# Shaping an antibody against a DUF3783 protein

A loop glutamate stands out on the target, a DUF3783 domain-containing protein from Eubacteriales: all three heavy-chain binding loops of the starting antibody Fv reach it. Every structure here is a model, and every effect on binding is computed rather than measured.

Target sequence: MALVLYHVEDAAKEKQLSALCRELHLTARRLTNADRDRAVAALCGEKVNANVQKAPAGYKLPEVLIFSGFAGEMLDVFLAAYKKAGIAPIPLKAVHTEYNNKWSLYTLCEELRREHAAMLLRGSFGK

Starting antibody: VH: EVQLVESGGGLVQPGGSLRLSCAASGYTHLLYATHWVRQAPGKGLEWVARVLIYIRFLSYNQKFKGRFTLSVDNSKNTAYLQMNSLRAEDTAVYYCARNRLKWWGQGTLVTVSS VL: DIQMTQSPSSLSASVGDRVTITCRSSQSLSSFLMRESLHWYQQKPGKAPKLLIYTTSKLESGVPSRFSGSGSGTDFTLTISSLQPEDFATYFCSQDLNAPRTFGQGTKVEIK

A model of the two together, with the target as the first chain:
Amino acid sequence: MALVLYHVEDAAKEKQLSALCRELHLTARRLTNADRDRAVAALCGEKVNANVQKAPAGYKLPEVLIFSGFAGEMLDVFLAAYKKAGIAPIPLKAVHTEYNNKWSLYTLCEELRREHAAMLLRGSFGK
Amino acid sequence: EVQLVESGGGLVQPGGSLRLSCAASGYTHLLYATHWVRQAPGKGLEWVARVLIYIRFLSYNQKFKGRFTLSVDNSKNTAYLQMNSLRAEDTAVYYCARNRLKWWGQGTLVTVSS
Amino acid sequence: DIQMTQSPSSLSASVGDRVTITCRSSQSLSSFLMRESLHWYQQKPGKAPKLLIYTTSKLESGVPSRFSGSGSGTDFTLTISSLQPEDFATYFCSQDLNAPRTFGQGTKVEIK
Repeated sequence: MALVLYHVEDAAKEKQLSALCRELHLTARRLTNADRDRAVAALCGEKVNANVQKAPAGYKLPEVLIFSGFAGEMLDVFLAAYKKAGIAPIPLKAVHTEYNNKWSLYTLCEELRREHAAMLLRGSFGK
Repeated sequence: EVQLVESGGGLVQPGGSLRLSCAASGYTHLLYATHWVRQAPGKGLEWVARVLIYIRFLSYNQKFKGRFTLSVDNSKNTAYLQMNSLRAEDTAVYYCARNRLKWWGQGTLVTVSS
Repeated sequence: DIQMTQSPSSLSASVGDRVTITCRSSQSLSSFLMRESLHWYQQKPGKAPKLLIYTTSKLESGVPSRFSGSGSGTDFTLTISSLQPEDFATYFCSQDLNAPRTFGQGTKVEIK
């Protein structure tokens, strides 16, 4: 089952995202800060027995998209349709994989922050 | 289960035009893409273009300088590759493919020669 | 464009041999989205390419377990553990991280 997990802070953006998911026949599932210490597998509806790294006190989830159960070009279509719909960007995006399956949502978001920051620095200092 | 059939290949003179078709049957998913990939005789594979079928989002290999144009007819589950200003180096077997290049047609030969 | 370089360009082998083909990309294929983007194809003369391995190491349905894939970053390997008569073909790696999608130049596996 193709599933889009999301955390967004803007109600208008959430409405746009939900409408896009309906148009593309994708299930959308809202994440909140209460999910920060849950394994990615559990958020996707899988049974998991994992000891995950917990977020520090006061952690606030960033905006994030997580794609689970996407086959073929489904992700490419979603990303292109998202851009075409004019929805404000969400830089932190990941595919749910067997490698990140047992990470907490907190861990996943921090790895995405690190990767995004590294990408920006490469662009800033040339090639 | 998914069948892709290319057609429209043949012999054409340099500077000429040709339109290739890729008809799909057996399974249609709105979120699949159709790709065109070509292979010159005895050479490797070269990606030409892709359409994301549902939203008609087109991507081209810049190498072809707008000489090739991709289009779709979703009512016929068919994608088209319009090739203009053909050159001898465009001689190749042209394949269509779907699902991140999992499913391939049989290919159609395009020969550009005087 | 991401260049894909295969080694060797050709090899001769006997039935039963272990065959290893390498593929190197000009850029890391580590995905910002954590999406794996390296695939392997087999092609026999006069036929379309056939997907063998997708996303580095996953066997396509119907592909024998003697085929395996591994690697990360810029370096990837296709292994045939015990070559069979039907495995004499040309093998290509391919990336779909960025457009244009690109392919290695191919490795022809011939009978010794």

Antibody residues carry HC or LC for heavy or light chain and are numbered sequentially along each. Residues without a prefix, such as that glutamate, Glu73, belong to the target. Each mutant is made from the best design so far, called the parent.

## HC phenylalanine 57 to aspartate

HC Phe57, in CDR-H2, rests on the helical residue Ala80. Would one expect aspartate here to weaken binding?

No, comparable binding is predicted, and the parent stays. HC Asp57 still meets Ala80, although HC Arg50 loses its salt bridge to Asp76. The aromatic ring appears dispensable.

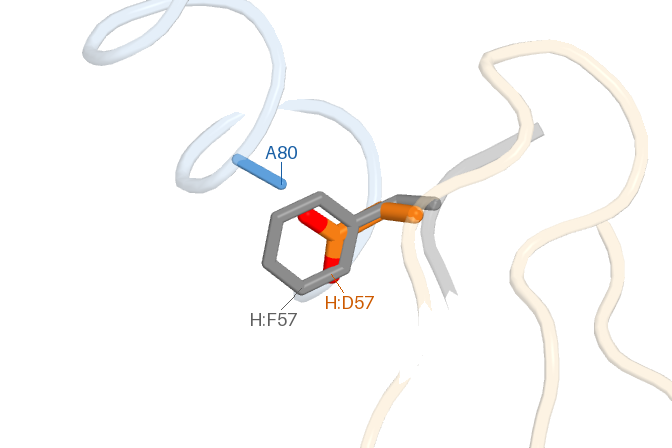
HC phenylalanine 57 to aspartate beside Ala80, with the old side chain gray, the new one orange and the target's residues blue. In every panel, a dashed line is a polar contact in that particular model; some don't hold up in repeat predictions, and the text doesn't count them.

## HC arginine 100 to serine and LC leucine 33 to glycine

HC Arg100, in CDR-H3, lies against Gly72 and Glu73 and hydrogen-bonds to the latter through its backbone. LC Leu33, in CDR-L1, touches Lys93 and pairs backbones with Val95. How does shrinking both alter the interaction?

The predicted interaction is greatly diminished, and the parent is kept. The mutant has no reliably modeled position on the target, so its contacts are unknown. Lost packing or a floppier loop could be responsible.

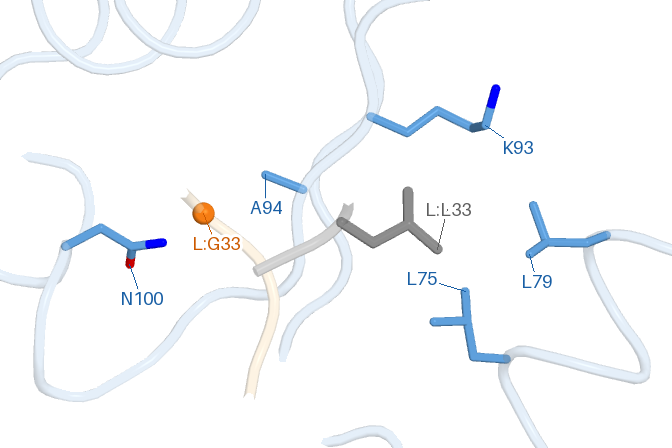
LC leucine 33 to glycine near Leu75, Lys93 and Ala94, with the mutant laid onto the parent's pose.

## HC asparagine 99 to aspartate and LC methionine 34 to arginine

HC Asn99 only grazes Gly72 and Glu73, while LC Met34 nestles among Ala94, Asn100, Trp103, Leu108 and Leu112. Does making both charged undermine what the parent does well?

No, predicted binding improves, and this mutant becomes the parent. CDR-L1 rearranges: LC Arg34 takes over the Asp76 salt bridge from LC Arg35, and LC Phe32 takes over the Val95 backbone bond from LC Leu33 while gaining Ala94 and Trp103. This may outweigh the repulsion expected between HC Asp99 and nearby Glu73, though neither mutation is tested alone.

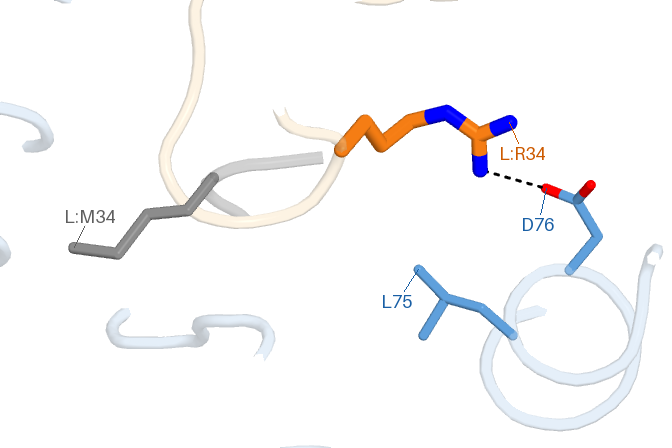
LC methionine 34 to arginine near Leu75 and Asp76, with the old binder laid onto the new pose.

## HC arginine 50 to lysine and HC arginine 100 to tryptophan

HC Arg50, in CDR-H2, forms a salt bridge with Asp76, and HC Arg100 covers Gly72 and Glu73. What verdict describes the predicted effect of replacing both?

Decline, so the parent stands. HC Lys50 keeps the bridge, but HC Trp100 engages Gly72 and gives up the packing and backbone bond with Glu73. Nearby packing on Glu73, Asp76 and Val77 also thins, suggesting a looser heavy-chain fit.

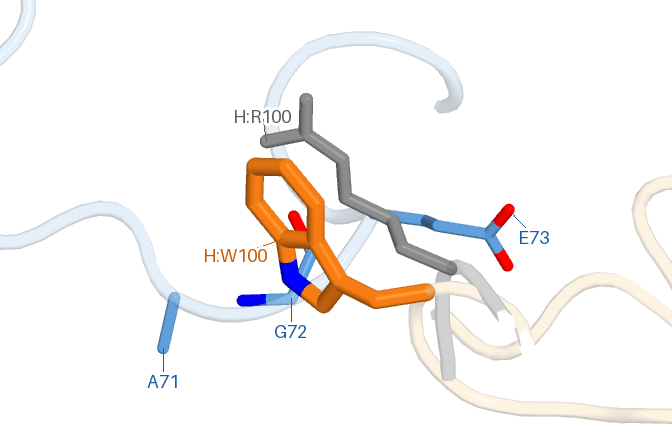
HC arginine 100 to tryptophan beside Ala71, Gly72 and Glu73.

## HC histidine 35 to lysine and HC arginine 56 to phenylalanine

HC His35, in CDR-H1, hydrogen-bonds to Glu73, while HC Arg56 merely brushes Lys84. In what direction, if any, would these mutations move binding?

Sharply downward, by prediction, and neither is kept. HC Lys35 forms a salt bridge with Glu73, HC Phe56 stays marginal, and HC Leu52 loses Asp76. These contacts hardly explain so large a drop. Perhaps stripping water from the lysine costs more than its bridge repays.

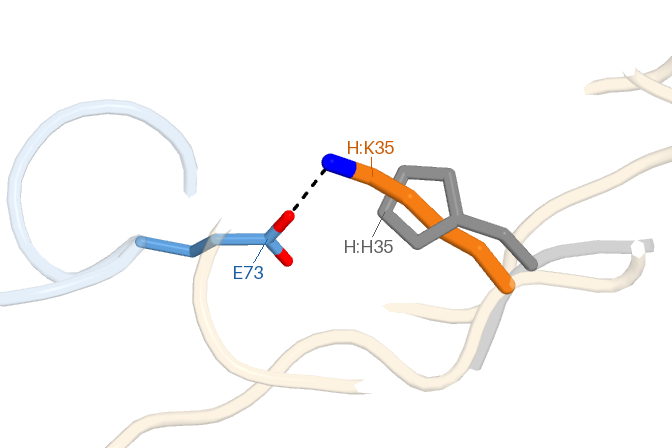
HC histidine 35 to lysine beside Glu73.

## HC leucine 31 to arginine and HC phenylalanine 57 to methionine

HC Leu31, in CDR-H1, leans on hydrophobic Met74 and Val77, and HC Phe57 on Ala80. Does this pair make the antibody less effective?

No, it is predicted to be about equally effective, and the parent remains. HC Arg31 retains Met74 and HC Met57 retains Ala80, although HC Arg31 and HC Ile55 no longer rest on Val77. Both mutated positions seem tolerant, with arginine's hydrocarbon stem perhaps standing in for leucine.

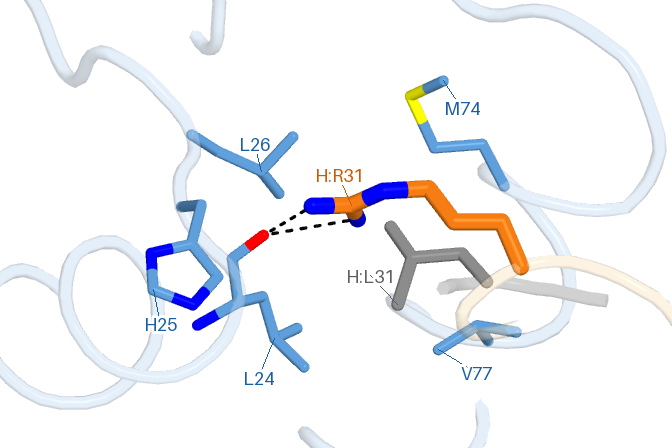
HC leucine 31 to arginine near Leu24, His25, Met74 and Val77.

## HC alanine 33 to glycine and HC isoleucine 55 to valine

HC Ala33 touches Glu73 and bonds to it through its backbone. HC Ile55 spans Val77, Ala80 and Ala81, with a backbone bond to Lys84. Does trimming both lower the predicted affinity?

No, similar binding is expected, and the parent is unchanged. Both backbone bonds survive, while packing by the pair dwindles to HC Val55 on Ala81. A new salt bridge from HC Arg50 to Glu73 and added contact between HC Tyr54 and Glu23 may compensate.

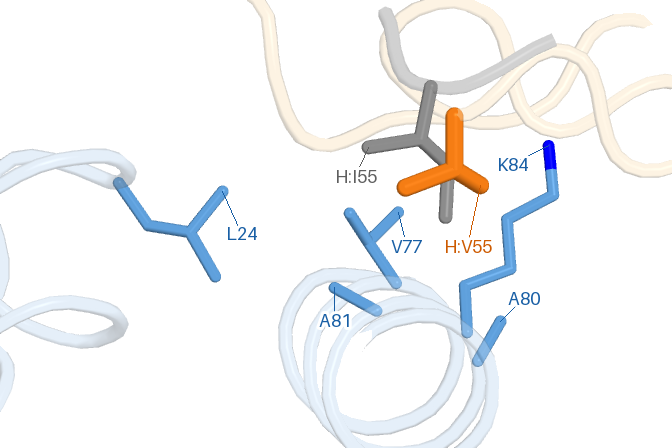
HC isoleucine 55 to valine near Val77, Ala80, Ala81 and Lys84.

## LC phenylalanine 32 to leucine

LC Phe32 sits among Ala94, Tyr99, Trp103, Glu111, Leu112 and Glu115, its backbone bonded to Val95 and Glu115. How does leucine alter the interaction?

The modeled interaction is enhanced, giving a new parent. LC Leu32 keeps both backbone bonds and trades Ala94 for Leu108, while LC Arg34 gains contact with Leu75. Leucine probably fits this largely hydrophobic pocket better than a broad, rigid ring does.

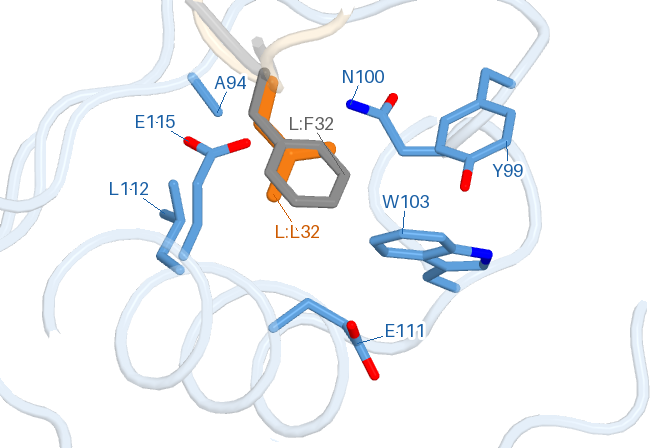
LC phenylalanine 32 to leucine among Ala94, Tyr99, Trp103, Leu112 and Glu115.

## HC leucine 101 to lysine and LC leucine 32 to isoleucine

HC Leu101, in CDR-H3, makes no lasting contact with the target, whereas LC Leu32 fills the pocket by Trp103. Do these mutations undercut the parent?

Yes, predicted binding falls steeply, and both are dropped. LC Ile32 holds the backbone bonds but loses Tyr99, Trp103 and Leu108, possibly because it branches closer to the backbone. HC Lys101 also lacks a regular target partner, but its charge could disturb the antibody itself.

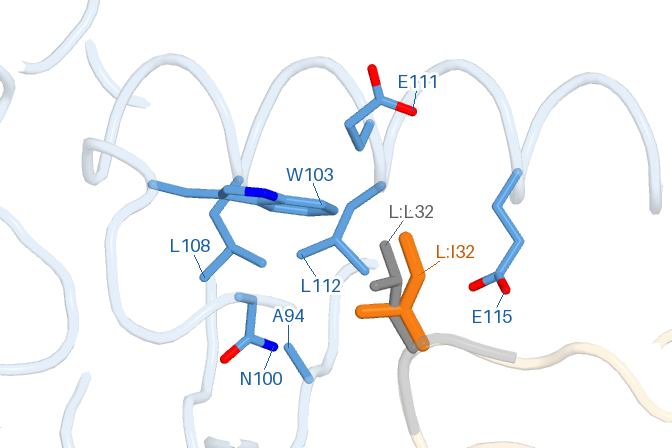
LC leucine 32 to isoleucine near Ala94, Trp103, Leu108 and Leu112.

## HC aspartate 99 to asparagine and LC arginine 34 to aspartate

HC Asp99 lies near the like-charged Glu73, while LC Arg34 touches Leu75 and pairs with Asp76. Which word sums up the predicted effect of changing both?

Decline, and a large one, so the parent stays. HC Asn99 skims Gly72 and Glu73, and LC Asp34 scarcely reaches Val95. Since asparagine removes a likely repulsion, the more plausible cause is losing the arginine's bridge and packing while adding an acid near Asp76.

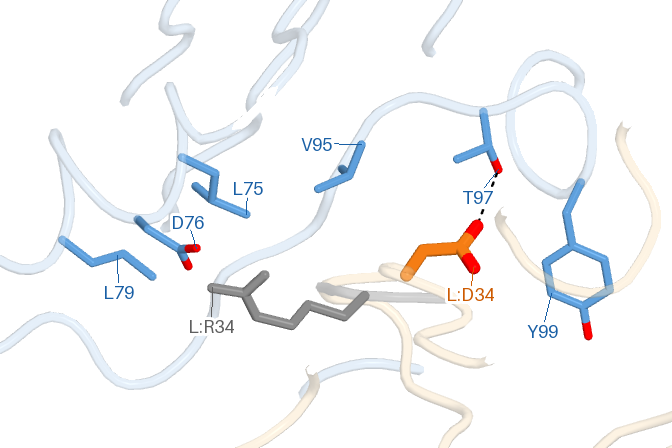
LC arginine 34 to aspartate near Leu75, Asp76 and Val95.

## HC leucine 31 to tyrosine

HC Leu31 contacts Met74 and Val77. Which way, if any, would tyrosine move binding?

Predicted binding stays about level, and the parent is retained. HC Tyr31 keeps both contacts, adds Leu24 and His25, and hydrogen-bonds to the Leu24 backbone. The extra contacts bring no clear gain, perhaps because the new bond only replaces one to water.

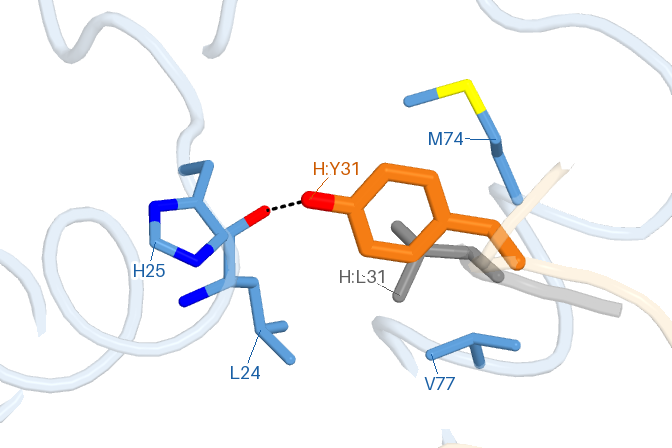
HC leucine 31 to tyrosine beside Leu24, His25, Met74 and Val77.

## HC aspartate 99 to asparagine and LC leucine 32 to lysine

HC Asp99 neighbors Glu73, and LC Leu32 occupies the pocket lined by Trp103, Leu108 and Leu112. Does this pair render the antibody less effective?

Yes, it is predicted to be less effective, and the parent holds. HC Asn99 makes only glancing contact. LC Lys32 keeps Tyr99 and Trp103, but its backbone now bonds to Thr97 and Asn100. LC Leu33 shifts to Val95, Trp103 and Leu108, abandoning Phe67, Leu75 and Lys93. The loop seems to slip to avoid burying a charge.

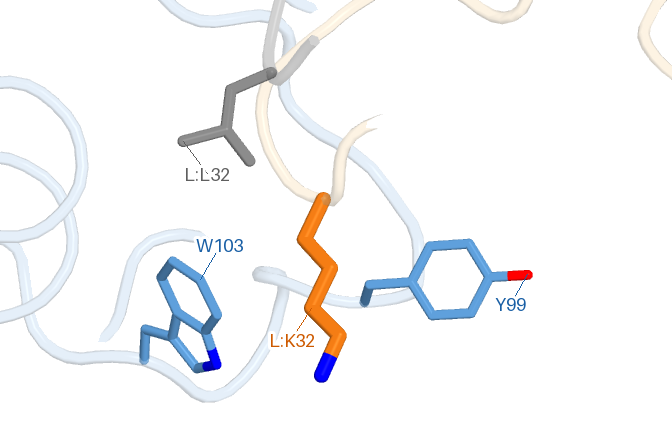
LC leucine 32 to lysine near Tyr99 and Trp103, with the old binder laid onto the new pose.

## HC leucine 31 to tyrosine and LC arginine 35 to proline

HC Leu31 rests on Met74 and Val77, and LC Arg35 on Tyr99. Would one expect this double mutant to bind less well than the parent?

No, better binding is expected, and it becomes the parent. HC Tyr31 touches Met74 and bonds to the backbones of Leu24 and Glu73. LC Pro35 settles against Val95 and Thr97, while LC Leu33 loses Ala94. Because tyrosine alone changes little, the gain probably depends on proline, which may stiffen CDR-L1, acting either alone or with the tyrosine.

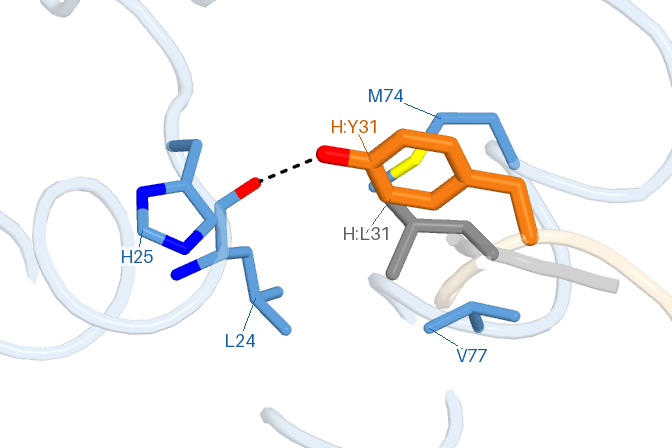
HC leucine 31 to tyrosine in the double mutant, near Leu24, His25, Met74 and Val77.

## HC histidine 35 to arginine and HC arginine 100 to phenylalanine

HC His35 and the backbone of HC Arg100 both hydrogen-bond to Glu73. How does replacing these residues alter the interaction?

It is predicted to diminish, so neither mutation is kept. HC Arg35 bridges to Glu73 and Asp76, and HC Phe100 preserves the old contacts with Gly72 and Glu73. Elsewhere, LC Leu33 regains Ala94, but HC Phe57 loses Lys84 and LC Pro35 loses Val95. The cause is unclear, though crowding around Glu73 is possible.

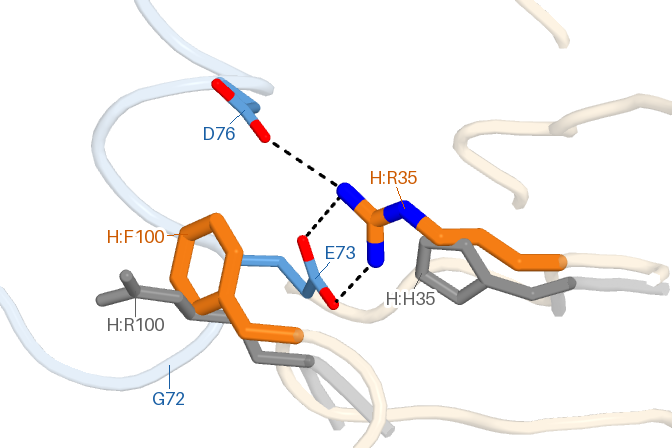
HC arginine 100 to phenylalanine and HC histidine 35 to arginine around Gly72, Glu73 and Asp76.

## LC serine 30 to threonine

LC Ser30, in CDR-L1, only just reaches Glu115. Does threonine undermine the parent's binding?

No, it is predicted to keep pace, and the parent stays. LC Thr30 remains peripheral, so its extra methyl group presumably has little to touch. Elsewhere, HC Leu30 gains contact with His25.

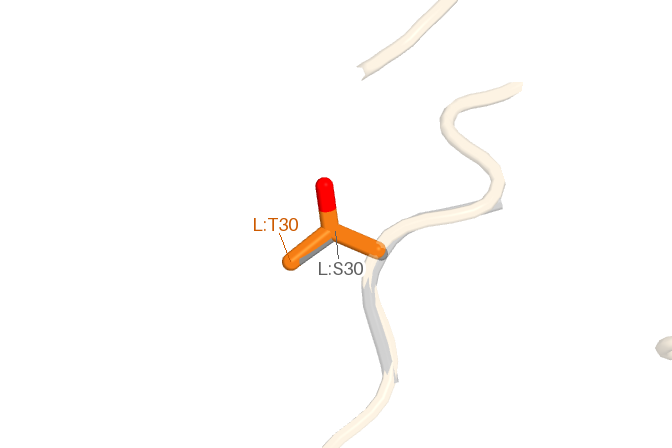
LC serine 30 to threonine, with no target residue close enough to be drawn.

## LC leucine 33 to phenylalanine

LC Leu33 lies against Phe67, Leu75 and Lys93. What does a ring here mean for predicted binding?

Decline, and leucine is kept. LC Phe33 retains Leu75 and Lys93 but exchanges Phe67 for Leu79. The ring may be too bulky to sit where leucine does.

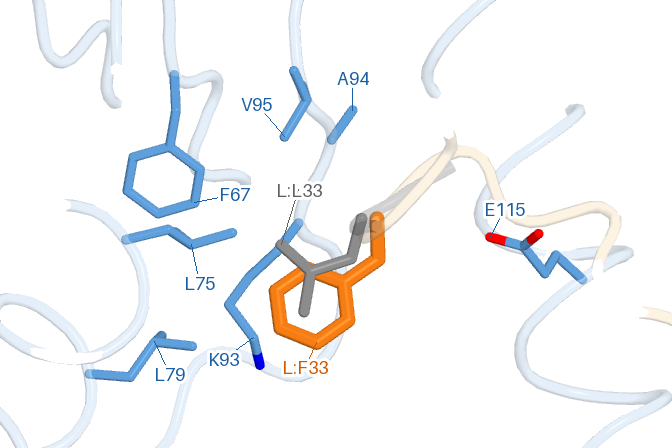
LC leucine 33 to phenylalanine among Phe67, Leu75, Leu79 and Lys93.

## The resulting antibody

The best design is predicted to bind far better than the start. It carries HC leucine 31 to tyrosine, HC asparagine 99 to aspartate, LC phenylalanine 32 to leucine, LC methionine 34 to arginine and LC arginine 35 to proline.

Final antibody: VH: EVQLVESGGGLVQPGGSLRLSCAASGYTHLYYATHWVRQAPGKGLEWVARVLIYIRFLSYNQKFKGRFTLSVDNSKNTAYLQMNSLRAEDTAVYYCARDRLKWWGQGTLVTVSS VL: DIQMTQSPSSLSASVGDRVTITCRSSQSLSSLLRPESLHWYQQKPGKAPKLLIYTTSKLESGVPSRFSGSGSGTDFTLTISSLQPEDFATYFCSQDLNAPRTFGQGTKVEIK

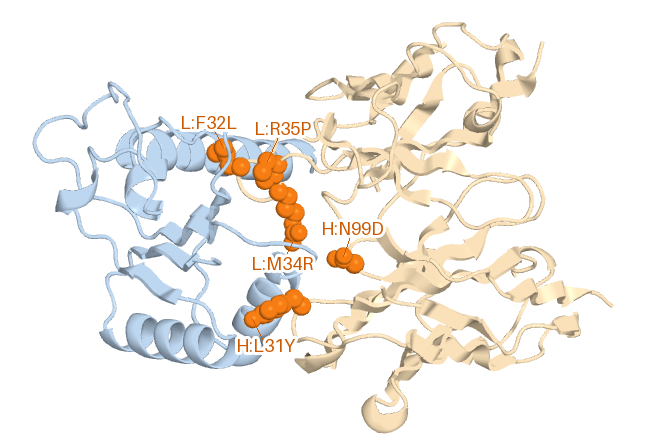
The whole final complex, with the target pale blue, the binder pale orange and side chains that differ from the start as orange spheres.

## What this target wants

The predictions favor a closely fitted CDR-L1: LC Leu32 beside Trp103 and Leu112 with its backbone paired to Val95, LC Leu33 against Phe67 and Leu75, a positive LC Arg34 facing Asp76, and LC Pro35 on Val95 and Thr97. Among the gains, only that of LC Leu32 comes from a single mutation.

On the heavy chain, they favor holding Glu73 with HC His35 and the backbones of HC Ala33 and HC Arg100, while HC Arg50 meets Asp76 and hydrophobic HC Leu52 and HC Ile55 cover the helix. HC positions 31 and 57 accept varied side chains, and the value of HC Asp99 is unresolved.

The models disfavor phenylalanine at LC 33. With less certainty, since these mutations come in pairs, they also disfavor glycine there, isoleucine or lysine at LC 32, an acid at LC 34, and replacing HC Arg100. Long positive side chains at HC 35 deserve the same caution: both mutants carrying one gain a salt bridge to Glu73, yet are predicted to bind less well.